# Designing a minibinder against a bacterial fructose-bisphosphate aldolase

Let us begin with a phenylalanine. It sat on a loop of our target, a bacterial fructose-bisphosphate aldolase, offering a partner both its ring and its backbone. Our starting point was a 93-residue minibinder.

The target sequence: MTAVQTKESLPMTRTVSGHAHDANHDLHFPKRRLQHVFAKDGRALIVAMDGARNGPAKGLENPRQAVRNVVAGGADAILTTPGMAKATADQLRGRGLIIGLDAEDDTSDYGVEASLRFGADAVELKVFPGNPDDTKLADLRRLAARCDKWGMPLLGEPIPISFLDTSAHTLANIAQASRIAAEIGCDFLKVHYAGPVDAYATQVLGPLSIPLLCLGGPSKPDPRDALQLCFDAMQSGASGIVFGRNIVCAEDPARMCEALAEIIHGGATVDQAIKHLSTHH

The starting binder: DKWTDDQLAEHLAELRRLLDSGDPDVTPADVARFVIRGLYYSDKAGQDEIVAVLKEAGTPFARAVRKAFVKIVGEDEDIEVNLKYVKQLAALA

Backbone model:
């Protein structure tokens, strides 16, 4: 059992172009907790709020306010650290909670069990396929088995080589890294987008049987570029996005979430969505 | 809030102490995170000073700290560090 969606099971799971498609059938997730992450259309706006894991992070200076803003803006779930989750749990208002596991101890039975006891809906691990110093692919395999044991959804985040080696983030390497994570047993993926739309759809998404969401990378100076990335990801057939800095560092994180949600759930164009970011009402 | 000159001086002094301490409970990753915190709160001149201290240390422990720094920054997208420092420290790791 690998995918929460299949190409054949839902008319709206993969779209090459155009507007939001008809989600006229019940979605079936093998792990029911994914219903807390994905909306009824099978799509998700996930806000990454794990940026302060190794030190201070812009946009996360007031964790409780940051969570309130993205919830008010329509985020479907947040991805964060155990400590931030504890500090902000009462602000989630029933939205999905994904706990990022990023240390050897976090990939043990304890990490999955603690996340379940806290009320998480999924756990996440970053891995670095192709990096000779990467030890986390073995950890991902062990974590996948533990997640299956407990019925915990696993979000794999496979990054070719490292976040710093941007020359490695090619379509071919993204496709390979995504397929490795899927074969290990991840239930959904957080990966880079790389254009063009049709190539991503066929080379990265086409071979996969599980949902894939695109990450946002560094904060874009022009928020239109973040909306364009989201639009292109959705046009390729992605199940949503997992954006961090492009949301939490935005001038108005709630409005940024509203704009992104209109693209993801409402089929909006970038021109339609950008109107949410106006400082004038 | 960026650090004052006094706060930077305290940070640099503590960094030198940690690099020389020999304390088995102080790991290279702990010191690397201490450096990352200093880079966050410092302006460019302060960042140059912090990196210079780490570059100048010649012990096996200091090399392990530089290696830990490069690994942590490479595995955490949200750490904003000038790539010139990463390259300089990687070359000396």

All the structures and binding effects here were computed, and none was measured.

That phenylalanine was the target's Phe163. The binder's fourth helix and the following loop lay against it, reaching toward the target's Lys136 and Arg245, while its second helix covered the target's Pro56. At each step, a script made one or two swaps in the incumbent, the best design so far.

## The acidic stretch and its flanks

Step one, E75V, brought a large predicted loss. At the end of the fourth helix, the binder's Glu75 had rested against the target's Phe128 and formed a salt bridge with Lys136. With valine, which is branched and uncharged, the binder could not be placed reliably.

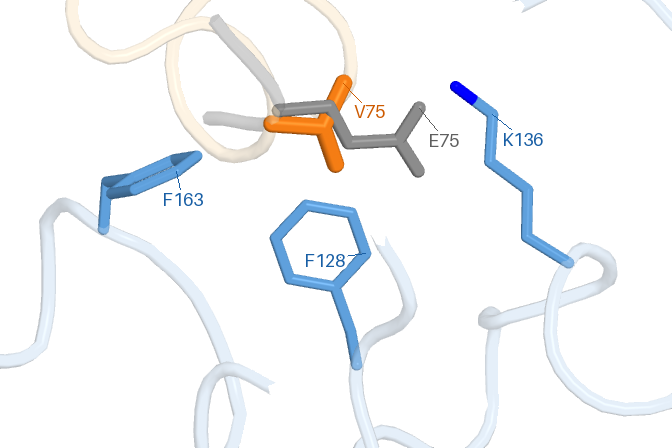
E75V, with the old side chain in gray, the new one in orange and the target's Phe128, Lys136 and Phe163 in blue. These views use one predicted model apiece and draw its polar contacts as dashes; some don't hold up in repeat predictions, and the text doesn't count them.

Step two, E75D, left predicted binding essentially unchanged, and Glu75 stayed. The shorter aspartate still touched the target's Phe128 but lost the bridge to Lys136. So that bridge seemed dispensable, and valine's trouble may have been its shape or its lack of charge.

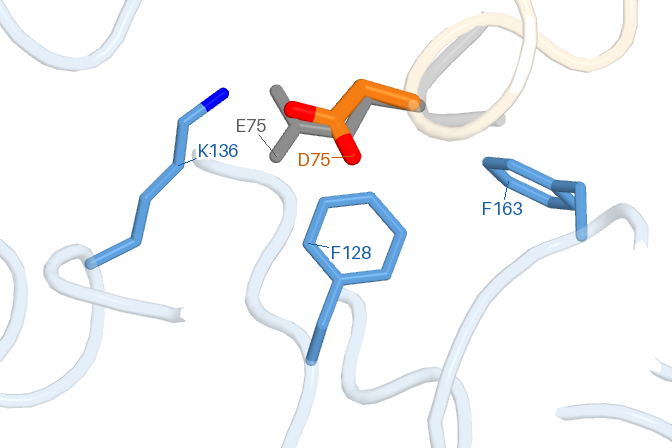
E75D beside the target's Phe128, Lys136 and Phe163.

Step three paired E77Y with E80Y and underperformed badly in silico. The binder's Glu77, in the loop, had nestled against the target's Phe163, hydrogen-bonded to the backbone of Gly217, and held Arg245 by a salt bridge and a backbone hydrogen bond. Its neighbor Glu80 only grazed Arg245. Two bulky rings in place of these acids left no dependable model, and neither could be blamed alone.

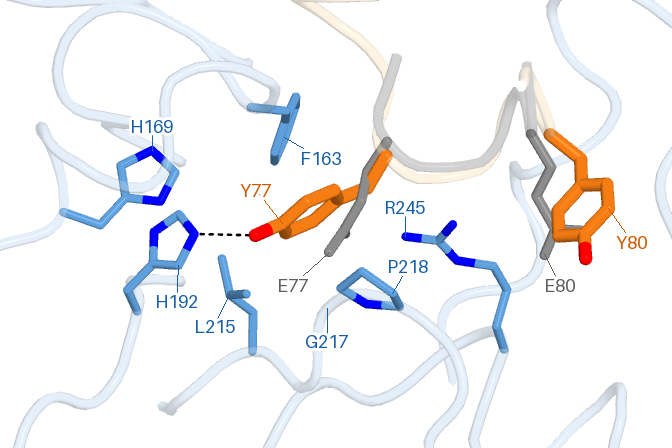
E77Y and E80Y, with target residues including Phe163, Gly217 and Arg245.

In step four, Y40E on the second helix, predicted binding was reduced. The binder's Tyr40 had covered the target's Pro56 and Ala57, and with glutamate the binding mode became uncertain. A charged side chain was probably a poor substitute for a ring on this nonpolar patch.

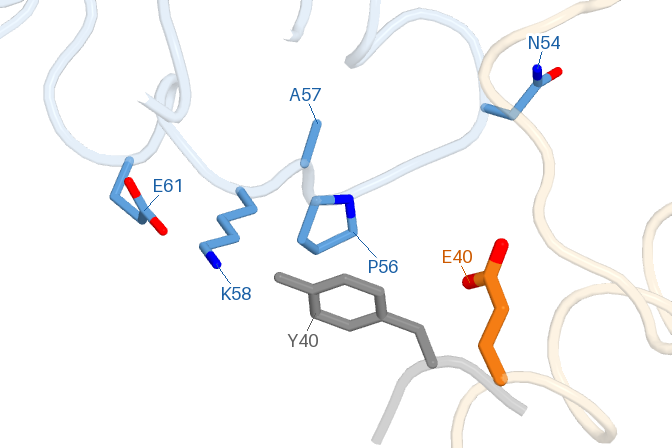
Y40E near the target's Pro56, Ala57 and Lys58.

Step five, E77I, was also predicted to bind worse. Isoleucine lay against the target's Phe163, Gly217 and Pro218, and the backbone bond to Arg245 survived. But the salt bridge and the hydrogen bond to Gly217 were gone, suggesting that nonpolar contact could not replace the carboxylate.

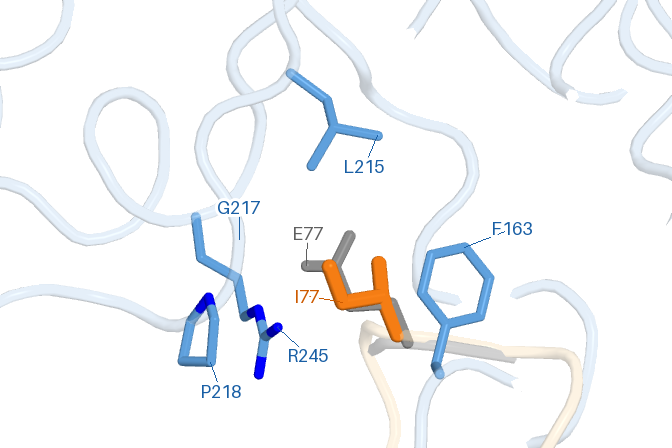
E77I among the target's Phe163, Gly217, Pro218 and Arg245.

For step six, R33T with E75F, the predicted effect was strongly negative. The binder's Arg33, on the second helix, had hydrogen-bonded to the target's Asn54. Threonine was probably too short for that, and phenylalanine put a ring where an acid had faced Lys136. With no trustworthy complex, the two effects could not be separated.

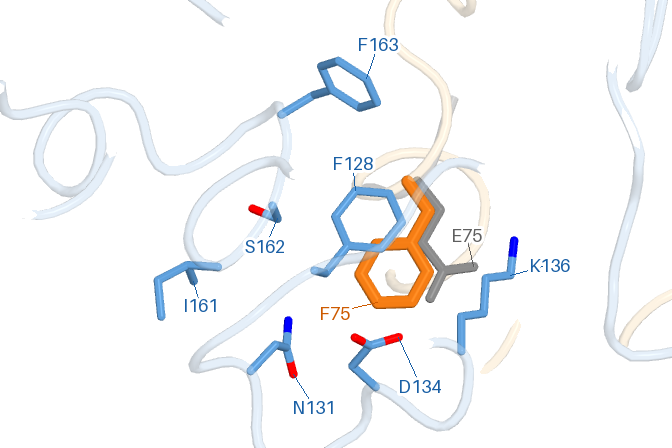
E75F near the target's Phe128, Lys136 and Phe163.

## The loop facing Asp50 and Asn54

Step seven combined D76A and E77V, for a large predicted loss. The binder's Asp76 had made another hydrogen bond to the target's Asn54. Neither new side chain could bond as the acids had, and no convincing arrangement emerged. The starting design was still the incumbent.

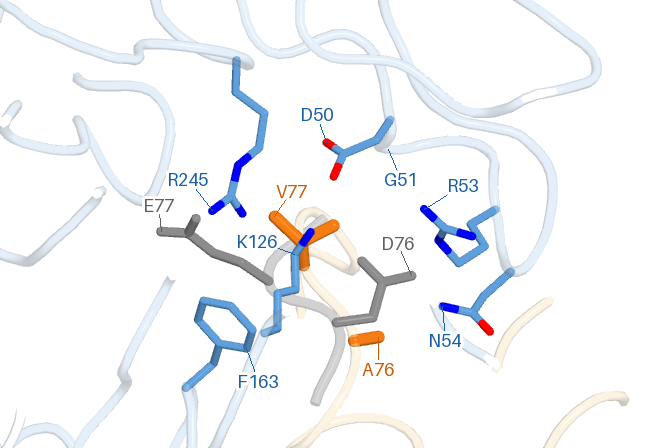
D76A and E77V, with the target's Asn54, Phe163 and Arg245 among the residues drawn.

Step eight, D78N, outperformed it in silico and took its place. The binder's Asp78 had formed a salt bridge with the target's Arg245, but also sat close to the negative Asp50. Asparagine gave up the bridge and kept a contact with Gly51, while the binder's Glu77 picked up a bridge to the target's Lys190. Relieving the repulsion plausibly outweighed the lost attraction.

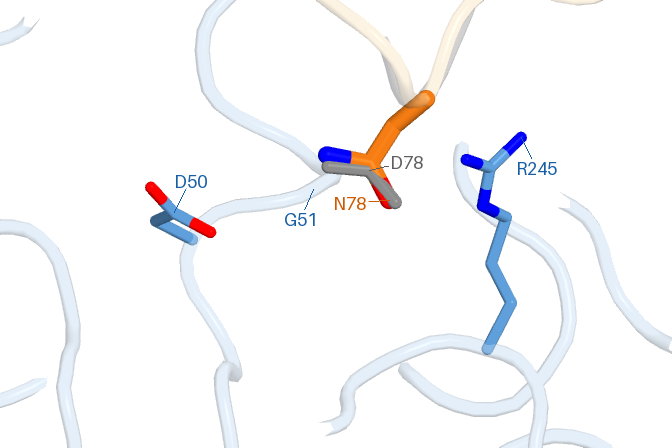
D78N beside the target's Asp50, Gly51 and Arg245.

Step nine made the same exchange two residues earlier, D76N, and predicted binding was sharply reduced. The binder lost its well-defined position. Asparagine can hydrogen-bond too, so Asp76 probably offered more than a polar contact with the target's Asn54, perhaps a useful charge near Arg53.

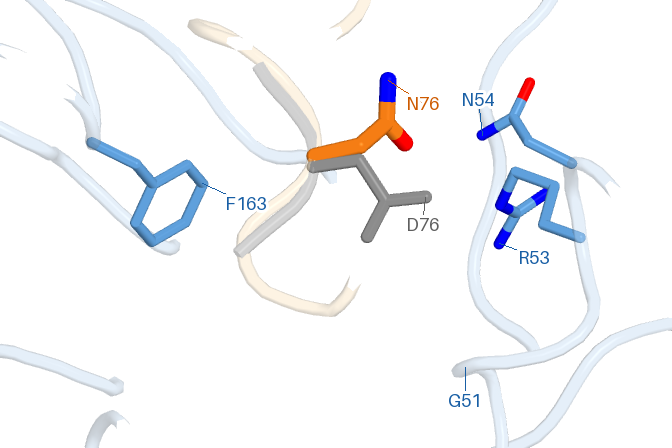
D76N near the target's Gly51, Arg53, Asn54 and Phe163.

## Around Pro56 and Asn54

Step ten, Y40F with I79V, gave a predicted gain, and both swaps joined Asn78 in the incumbent. Phenylalanine lay on the target's Pro56 as tyrosine had, so the hydroxyl appeared unnecessary. In the binder's loop, Val79 merely brushed the target's Asn54, like the isoleucine before it, and Glu77's bridge to Lys190 disappeared. These contacts did not explain the gain, and neither swap was tested alone.

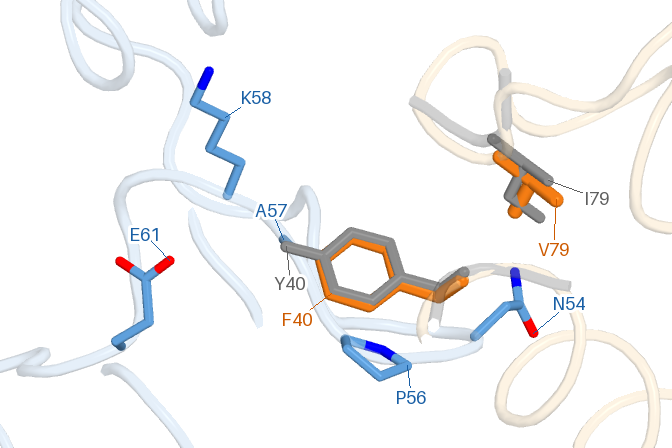
Y40F and I79V, with the target's Asn54, Pro56 and Ala57 among the residues drawn.

Step eleven, R33H with D76N, was predicted to bind far worse. It altered both binder side chains that had hydrogen-bonded to the target's Asn54, and the complex could not be modelled with confidence. Since D76N had already caused a large predicted loss by itself, we learned little about histidine.

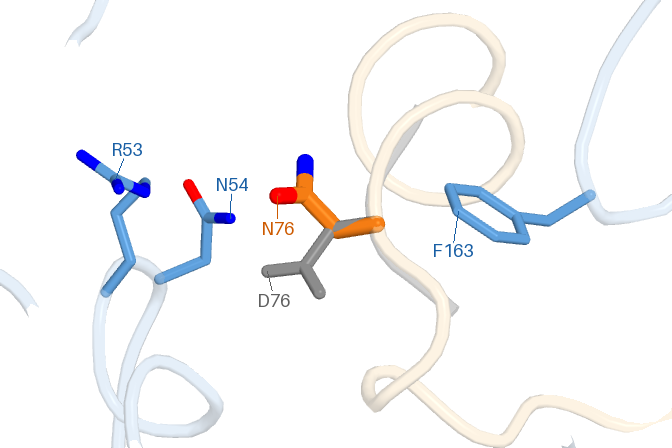
D76N beside the target's Arg53, Asn54 and Phe163.

## Along Leu164 and across to Asp50

With G74A, in step twelve, predicted binding was improved, and the swap was kept. The binder's Gly74, on the fourth helix, had made a backbone-to-backbone hydrogen bond with the target's Phe163. Alanine preserved it and laid a methyl group against Leu164. That small nonpolar contact was a likely reason, perhaps helped by alanine's preference for helices.

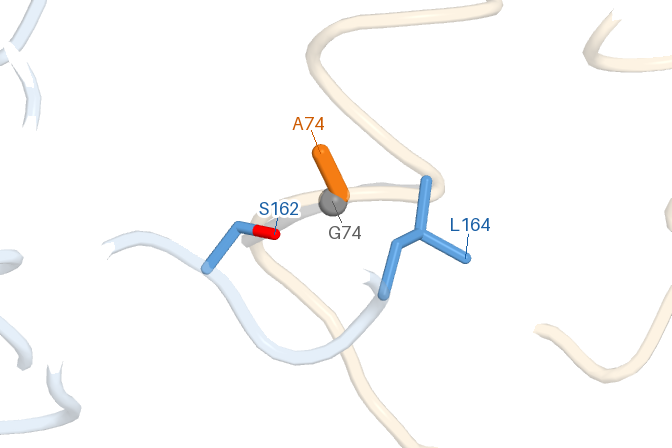
G74A next to the target's Ser162 and Leu164.

Step thirteen, A74L, produced a large predicted loss. Leucine retained the backbone bond and touched the target's Ser162 as well as Leu164, and the binder's Val86 now reached Leu164 too. The extra contacts did not account for the loss, though the larger side chain may have crowded the loop.

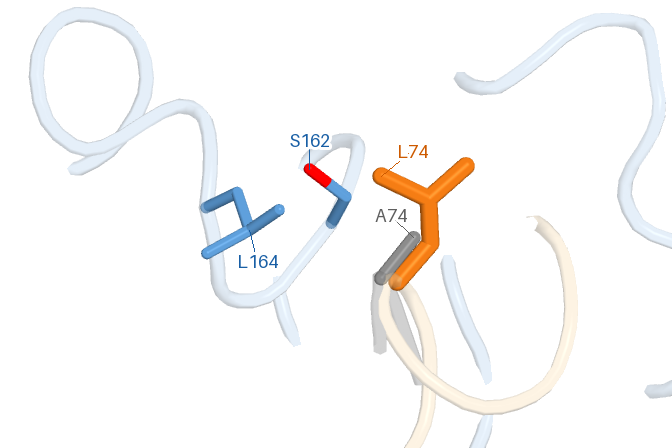
A74L next to the target's Ser162 and Leu164.

Step fourteen, D76F with N78Q, fell far below the incumbent in silico. Phenylalanine lost the hydrogen bond to the target's Asn54 and pressed against the charged Arg53, Asp102 and Lys126. Glutamine stayed on Gly51 and added a hydrogen bond to Asp50. Elsewhere, the binder's Glu77 gained contact with the target's Gly217, and Val86 with Leu164. A ring among charges was a plausible cause, but the two swaps were never separated.

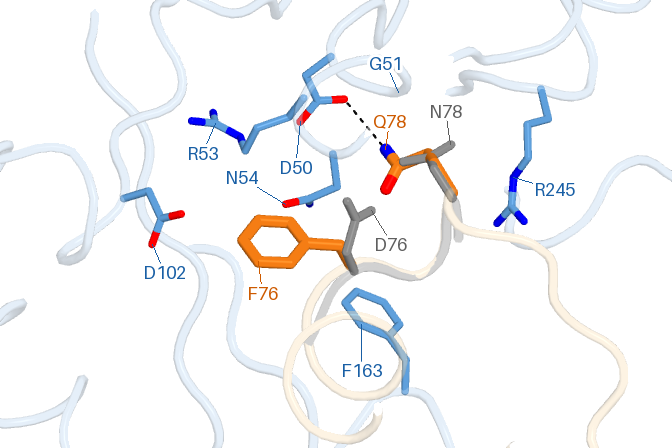
D76F and N78Q, with target residues including Asp50, Arg53, Asn54 and Asp102.

## What this target wanted

The best design overall came from step twelve, carrying Y40F, G74A, D78N and I79V. It was predicted to bind far better than the start, with a confidently modelled interface.

Its sequence: DKWTDDQLAEHLAELRRLLDSGDPDVTPADVARFVIRGLFYSDKAGQDEIVAVLKEAGTPFARAVRKAFVKIVAEDENVEVNLKYVKQLAALA

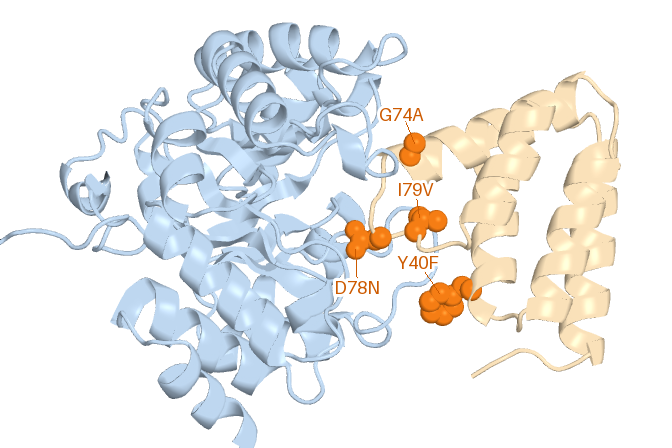
The final complex, with the target in pale blue, the binder in pale orange and side chains that differ from the start as orange spheres.

The predictions favored an aromatic ring at binder position 40, joining Arg37 and Tyr41 over the target's Pro56. At 74 they favored a small alanine, touching Leu164 while its backbone bonded to Phe163. The binder's Arg33 contacted Asn54, though its contribution was never isolated.

Above all, they favored well-placed charge on the binder: either acid at 75 near the target's Phe128, aspartate at 76 for Asn54, glutamate at 77 for Arg245, and neutral asparagine at 78. By these predictions, the things to avoid were an acid facing Asp50 or Pro56, a side chain as bulky as leucine at 74, and uncharged replacements at 75 through 77.